Our target is tetraacyldisaccharide 4'-kinase from Vibrio ishigakensis, an enzyme of lipid A biosynthesis, though we may be looking at just one domain. The site consists of a helix, a strand and the loops beside them.

Here is the target sequence: MAINLVTGEKKPVTELGTLAAIAAIGHPPRFFNTLEQMHAEVLVTKGFTDHKALSADDIKPLMKETQSLIMTEKDAVKCRDFAEDNWWYLPVSANISQENTKTVLDKINEVLKEYGS

And here is our starting binder, a nanobody: QVQLVESGGGLVQAGGSLRLSCAVSGRILRNYALGWFRQAPGKEREFVATITWSEGKTLYADSVKGRFTISRDTAKNMVFLQMNSLKIEDTALYYCAVALNIPDDISELARFVQYWGQGTQVTVSS

Co-folded model of the target and the binder:
Amino acid sequence: MAINLVTGEKKPVTELGTLAAIAAIGHPPRFFNTLEQMHAEVLVTKGFTDHKALSADDIKPLMKETQSLIMTEKDAVKCRDFAEDNWWYLPVSANISQENTKTVLDKINEVLKEYGS
Amino acid sequence: QVQLVESGGGLVQAGGSLRLSCAVSGRILRNYALGWFRQAPGKEREFVATITWSEGKTLYADSVKGRFTISRDTAKNMVFLQMNSLKIEDTALYYCAVALNIPDDISELARFVQYWGQGTQVTVSS
Repeated sequence: MAINLVTGEKKPVTELGTLAAIAAIGHPPRFFNTLEQMHAEVLVTKGFTDHKALSADDIKPLMKETQSLIMTEKDAVKCRDFAEDNWWYLPVSANISQENTKTVLDKINEVLKEYGS
Repeated sequence: QVQLVESGGGLVQAGGSLRLSCAVSGRILRNYALGWFRQAPGKEREFVATITWSEGKTLYADSVKGRFTISRDTAKNMVFLQMNSLKIEDTALYYCAVALNIPDDISELARFVQYWGQGTQVTVSS
């Protein structure tokens, strides 16, 4: 289930229509692989290496031919102040429901190592 | 899912030429960058060349610029690396790769790679 950044509405990723997908995290391909496994209709992807790079100007051109935008939950925190009505994020709980227990534990440990908590 | 199959590697004398091919199965998004990396024994994998799928814009590592040419065939879903004036230092396992996009800093391209091929060996002899 994806969550709307503005309203908090929940929808399956497959019901969002055509998607632009972004991630500005330490390993961007992981998020995009998850969307593929969920059968999302992704038309354009953009990964970012710099945590400060996310702005409306960075994002709007990607959505020129898509109905909605989807991002990671972590990136959604960065975008709330300038989010638009068709911006969505994928929560960590939706990722867990798509993976077995071993994979989830390995993923959690990898994220904690990367971000130094 | 995208799968990558490299071919065209082999043994060649210094100064010779080889052409590598990468067949891409599955869906190639318009913003993807396709490319080649190589890894010699005991060394880290290094960037060789990349081409943007929709625009056909190319970038090369300094070590191969002027000698290698990357191209793509969008109708056949293929990427090619023409390697001319080969040197012993070009000996490596060559990987086809599909990246989400080209980052502003090309040195980070490997972190953007979503799919890797298994590699094809290029061996340059004196």

The target's helix presents Pro28, Pro29, Phe32, Asn33 and Glu36, and its strand runs from Val44 to Phe48. The nanobody meets them mainly through its CDR1 and CDR3 loops, and we number its residues sequentially, not by an antibody scheme. Every structure and every shift in binding here is computed, and none is measured at the bench. Each variant is compared with the parent sequence, the best design up to that point.

We begin with N101S. The binder's Asn101, in CDR3, rests against the target's Lys46 and hydrogen-bonds to the backbone of Gly47. The binder bearing N101S is predicted to stick to the target far worse than the parent sequence. No reliable pose emerges, perhaps because serine is too short to reach the strand.

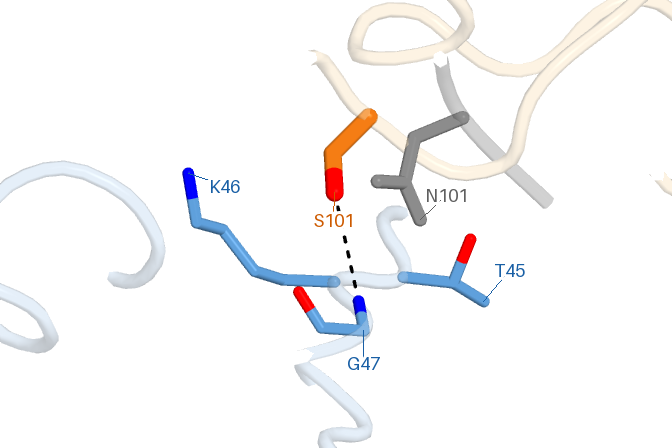
N101S beside the target's Thr45, Lys46 and Gly47, with the old side chain gray, the new one orange and target residues blue. Only one of the repeated predictions is pictured each time, with dashes for its possible hydrogen bonds; some don't hold up in repeat predictions, and the text doesn't count them.

Next is L29G, in CDR1, where the leucine only grazes the target's Val42, Leu43 and Thr45. With L29G, predicted binding weakens, and the binder's placement becomes uncertain. Leucine may help shape the loop, which glycine would leave more flexible.

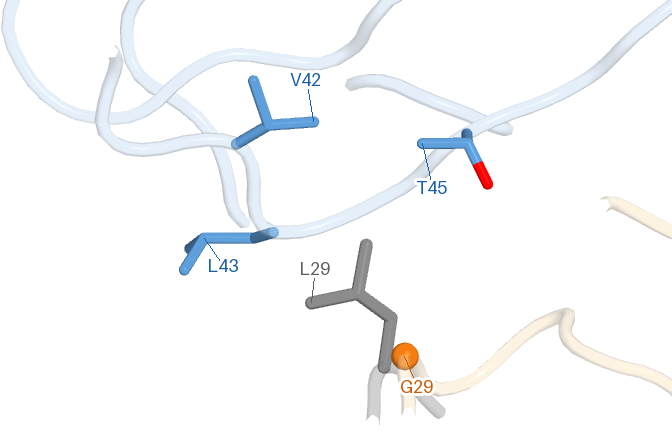
L29G near the target's Val42, Leu43 and Thr45.

Now take N31L+V113A. Asn31, in CDR1, lies against the target's Val44 and Thr45 and hydrogen-bonds to Thr45's side chain and backbone, while Val113, in CDR3, just brushes the target's Pro29. What this pair produces is much weaker predicted binding, with no dependable pose. Leucine cannot make asparagine's side-chain hydrogen bonds, and alanine offers less bulk than valine, but this variant cannot tell us which matters.

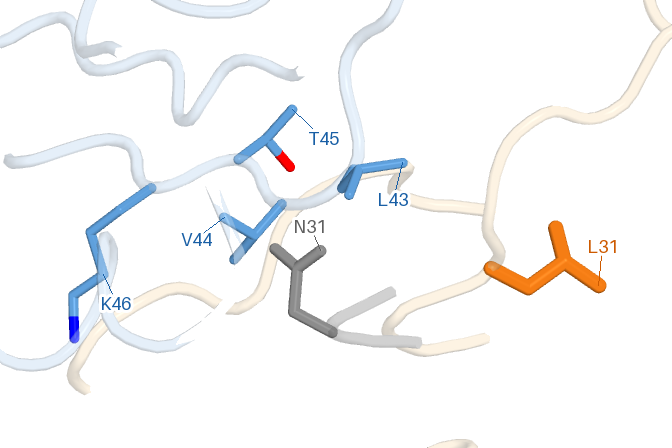
N31L laid onto the parent's pose, with the target's Leu43, Val44, Thr45 and Lys46.

F112W enlarges a CDR3 ring that sits on the target's Gly47, Phe48 and Thr49. With F112W, the binder's modelled hold on the target loosens. Tryptophan keeps those neighbours and also reaches Pro28, so lost contacts are not the explanation. The bigger ring may simply fit less comfortably.

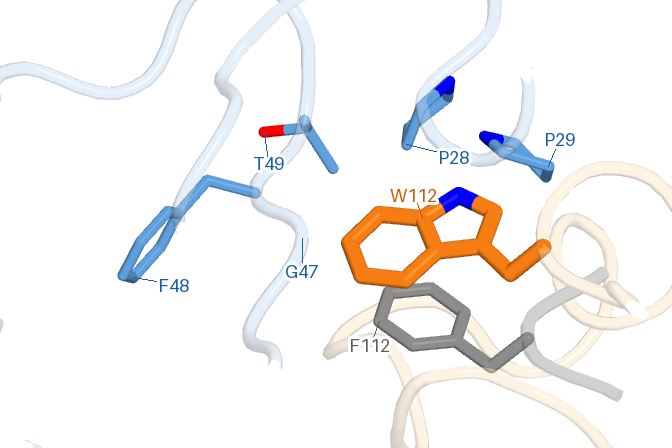
F112W with the target's Pro28, Pro29, Gly47, Phe48 and Thr49.

Y115L replaces a CDR3 tyrosine that hydrogen-bonds to the target's Glu36. If the binder undergoes Y115L, the complex is expected to form less readily. Leucine finds no lasting partner. The binder's Arg111 now leans on the target's Ile25 but loses its bond to Gly26, while the binder's Gln114 lets go of Asn33 and its Leu100 leaves Pro29. The tyrosine hydroxyl probably helps position the whole loop.

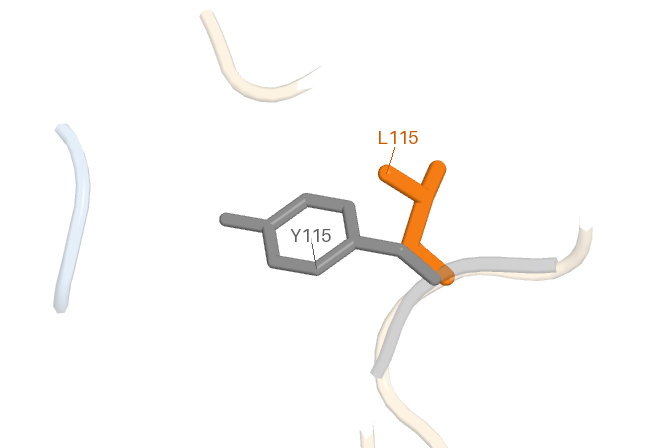
Y115L, with the old binder laid onto the new pose and no target residue near enough to draw.

V113P returns us to the valine that skims the target's Pro29. The binder bearing V113P is predicted to stick far worse than the parent sequence, and has no clear pose. So light a contact hardly explains that, but proline restricts the backbone and removes its amide hydrogen, which could distort CDR3.

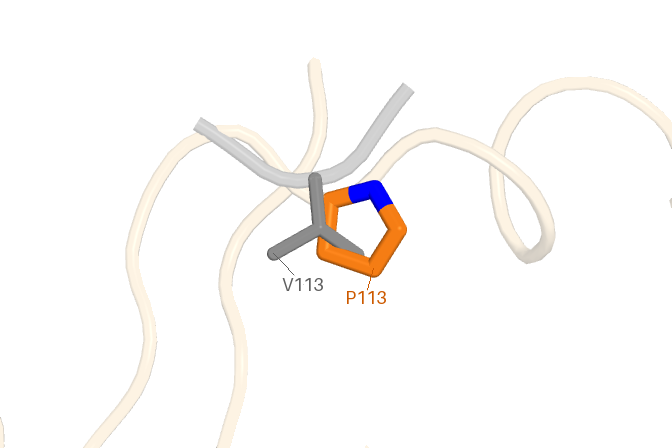
V113P laid onto the parent's pose, with no target residue near enough to draw.

Consider L100V+R111N, both in CDR3. Leu100 nestles among the target's Pro28, Pro29, Phe32 and Thr45, with a backbone hydrogen bond to Thr45, and Arg111 bonds to the backbone of the target's Gly26. With this pair, predicted binding improves, and the variant becomes the parent sequence. Val100 retains only Phe32, Asn111 uses its backbone to bond to the target's His27, and the binder's Phe112 now also reaches Pro28. Smaller side chains may let the loop settle better, although neither change can take the credit alone.

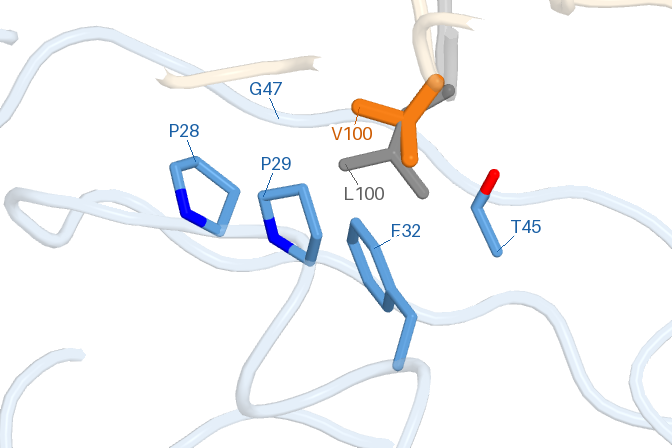
L100V with the target's Pro28, Pro29, Phe32, Thr45 and Gly47.

V100F puts a ring in place of that valine on the target's Phe32. What V100F produces is far weaker computed binding, without a trustworthy pose. The space between helix and strand is probably too tight for phenylalanine.

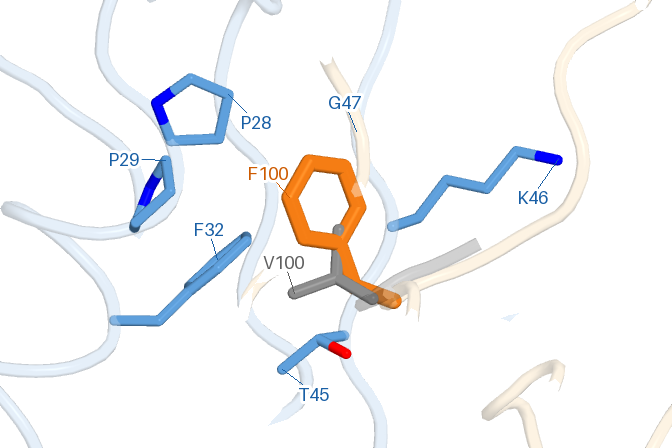
V100F with the target's Pro28, Pro29, Phe32, Thr45, Lys46 and Gly47.

V100M+F112M alters both the valine on the target's Phe32 and the ring spanning its Pro28, Gly47, Phe48 and Thr49. With these changes, the predicted hold loosens sharply. Met100 adds Pro28, Pro29 and a backbone bond to Thr45, while Met112 loses Thr49. Flexible chains may substitute poorly for a compact branch and a flat ring, though we cannot separate their effects.

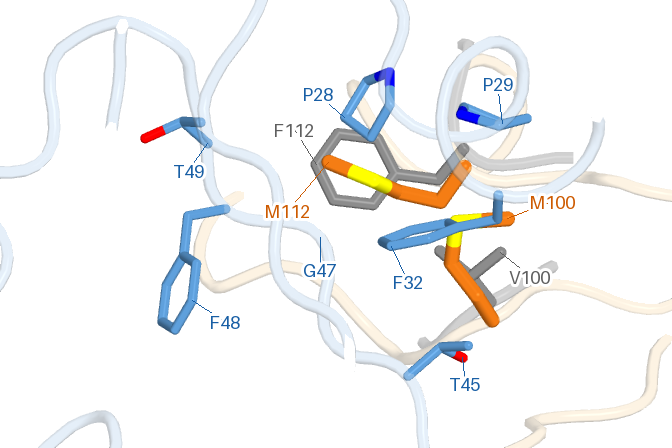
V100M+F112M with the target's Pro28, Pro29, Phe32, Thr45, Gly47, Phe48 and Thr49.

Y32S+F112H combines a change at that same ring with one at CDR1's Tyr32, which lightly touches the target's Thr45. If the binder undergoes both, the complex is expected to form much less readily. Ser32 has no stable contact. His112 keeps the target's Pro28 and Gly47, and bonds to the Gly47 backbone, but gives up Phe48 and Thr49. A smaller, polar ring may cover this patch poorly, and losing the tyrosine may also contribute.

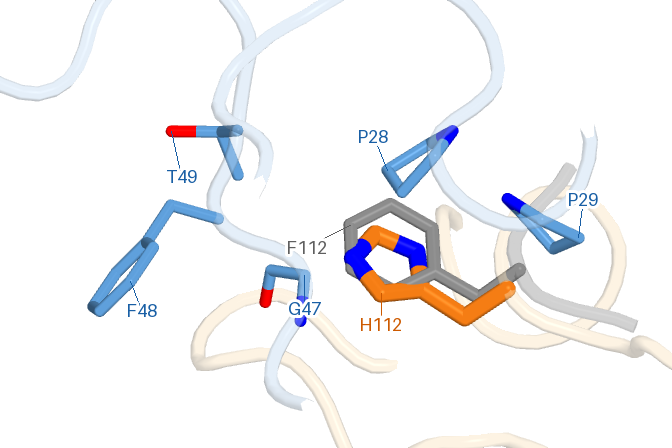
F112H with the target's Pro28, Pro29, Gly47, Phe48 and Thr49.

N101G removes the side chain that meets the target's Lys46 and bonds to Gly47. The binder bearing N101G is predicted to stick far worse than the parent sequence. Glycine makes no persistent contact. The binder's Asn31 gains contact with Thr45, and its Val100 gains Pro29 and a backbone-to-backbone bond with Gly47, evidently without compensating. Together with serine, this suggests that asparagine's reach and amide group matter here.

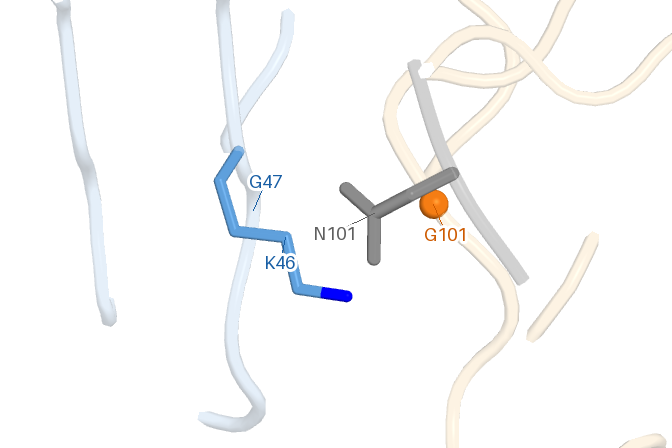
N101G with the target's Lys46 and Gly47.

Y32T+F112L again replaces the tyrosine grazing the target's Thr45 and the ring over its Pro28 and Gly47 to Thr49. With this pair, modelled binding weakens greatly. Thr32 makes no steady contact and Leu112 loses Phe48 and Thr49, while a salt bridge appears between the binder's Arg30 and the target's Glu65. Hydrophobicity alone may not suffice at 112, but the change at 32 again clouds the reading.

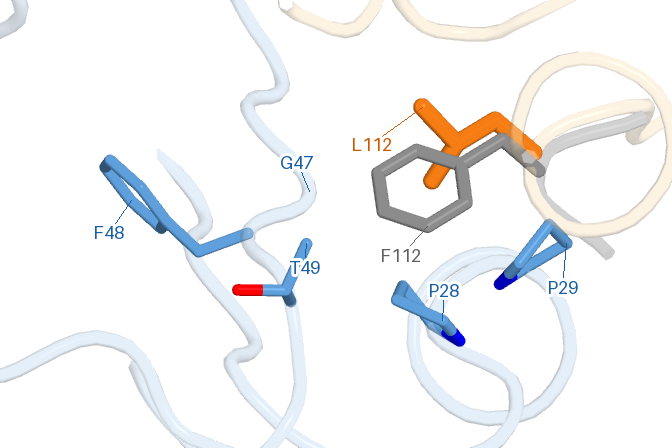
F112L with the target's Pro28, Pro29, Gly47, Phe48 and Thr49.

V100L+F112N restores leucine at the position facing the target's Phe32 and puts an amide where the ring covers Pro28 and the strand's end. What this produces is much weaker predicted binding, with no convincing pose. The starting design accommodated Leu100, so suspicion falls on losing the ring, though this variant does not isolate it.

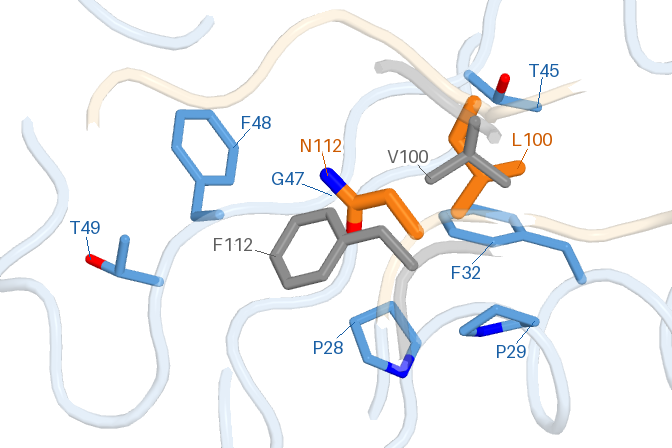
V100L+F112N with the target's Pro28, Pro29, Phe32, Thr45, Gly47, Phe48 and Thr49.

S54I takes us to CDR2, where the serine has no consistent contact with the target. With S54I, the computed hold tightens, and we carry the change into the parent sequence. Isoleucine makes no consistent contact either, so the contacts leave this gain unexplained.

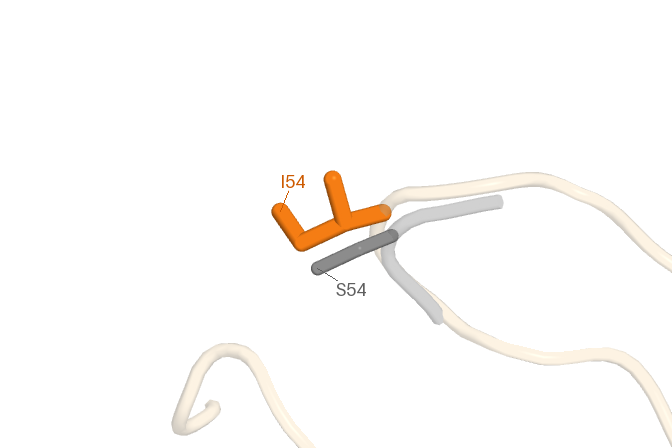
S54I, with no target residue near enough to draw.

A99G+V100P changes two CDR3 neighbours, an alanine with no regular target contact and the valine on the target's Phe32. If the binder undergoes both, the complex is expected to form far less readily. Gly99 stays out of contact, and Pro100 only skims Phe32 and Thr45. The binder's Tyr32 now presses on and bonds to Thr45, and its Asn111 bonds to Gly26, but its Asn101 loses both Lys46 and Gly47. The altered backbone probably pulls that asparagine off the strand.

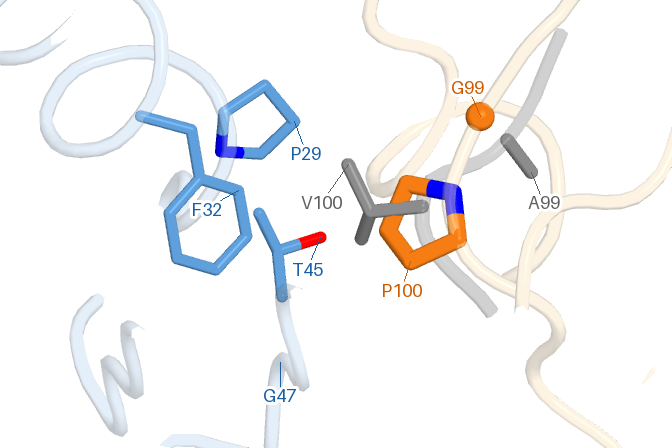
A99G+V100P with the target's Pro29, Phe32, Thr45 and Gly47.

Now comes N31L on its own. In this parent, Asn31 touches the target's Val44 and bonds to the backbone of Thr45. The binder bearing N31L is predicted to stick better than the parent sequence, so we keep it. Leucine gives up the hydrogen bond and lies against Val44 and Lys46, whose hydrocarbon portions plausibly suit it. That casts suspicion on V113A in the earlier pair, although the parent has also changed since then.

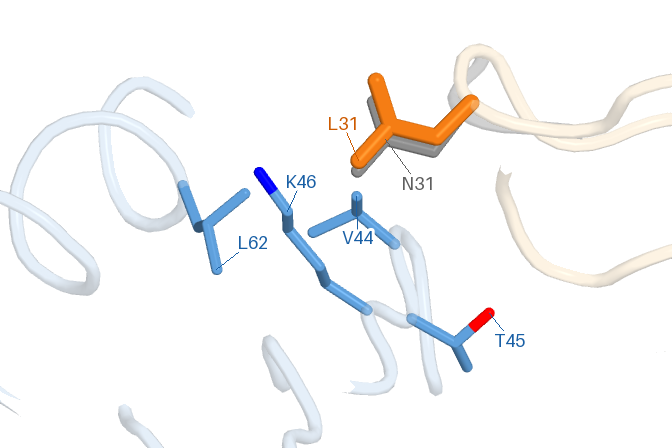
N31L with the target's Val44, Thr45, Lys46 and Leu62.

This gives us our best design, N31L+S54I+L100V+R111N, which has a confidently modelled interface and is predicted to bind far better than the starting nanobody.

Here is its sequence: QVQLVESGGGLVQAGGSLRLSCAVSGRILRLYALGWFRQAPGKEREFVATITWIEGKTLYADSVKGRFTISRDTAKNMVFLQMNSLKIEDTALYYCAVAVNIPDDISELANFVQYWGQGTQVTVSS

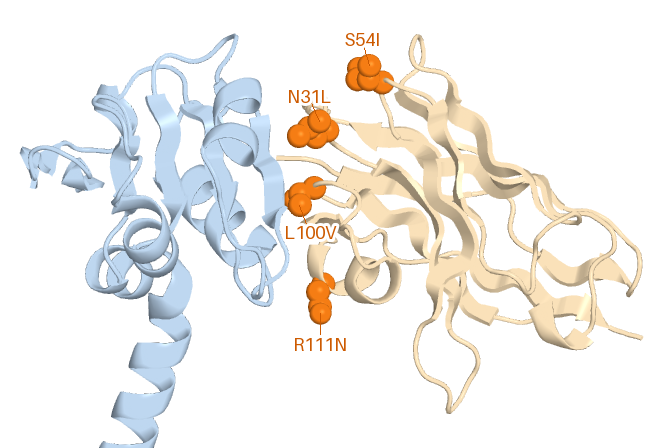
The final complex, with the target pale blue, the binder pale orange and side chains that differ from the start as orange spheres.

So what does this target want? Along its strand, the predictions favor hydrophobic contact from CDR1, with the binder's Leu29 on Leu43 and Val44 and its Leu31 on Val44 and Lys46. They favor asparagine at binder position 101, bonding to the Gly47 backbone, and phenylalanine at 112, covering Pro28 and Gly47 to Thr49. Along the helix, they favor a compact valine at 100 against Phe32, introduced together with Asn111 beside His27, and a tyrosine at 115 to bond to Glu36. The binder's Gln114 on Pro29 and Asn33, Gln1 on Glu36 and Arg30 on Val44 complete the interface, though none is varied here. Isoleucine at 54 is favored for reasons we cannot see.

The predictions argue against an aromatic ring at 100, shortening 101, glycine at 29 and proline at 113. They also discourage replacing Phe112, although only tryptophan is tested alone. And they warn us against judging a design by added contacts, because several variants gain new ones and still fare worse.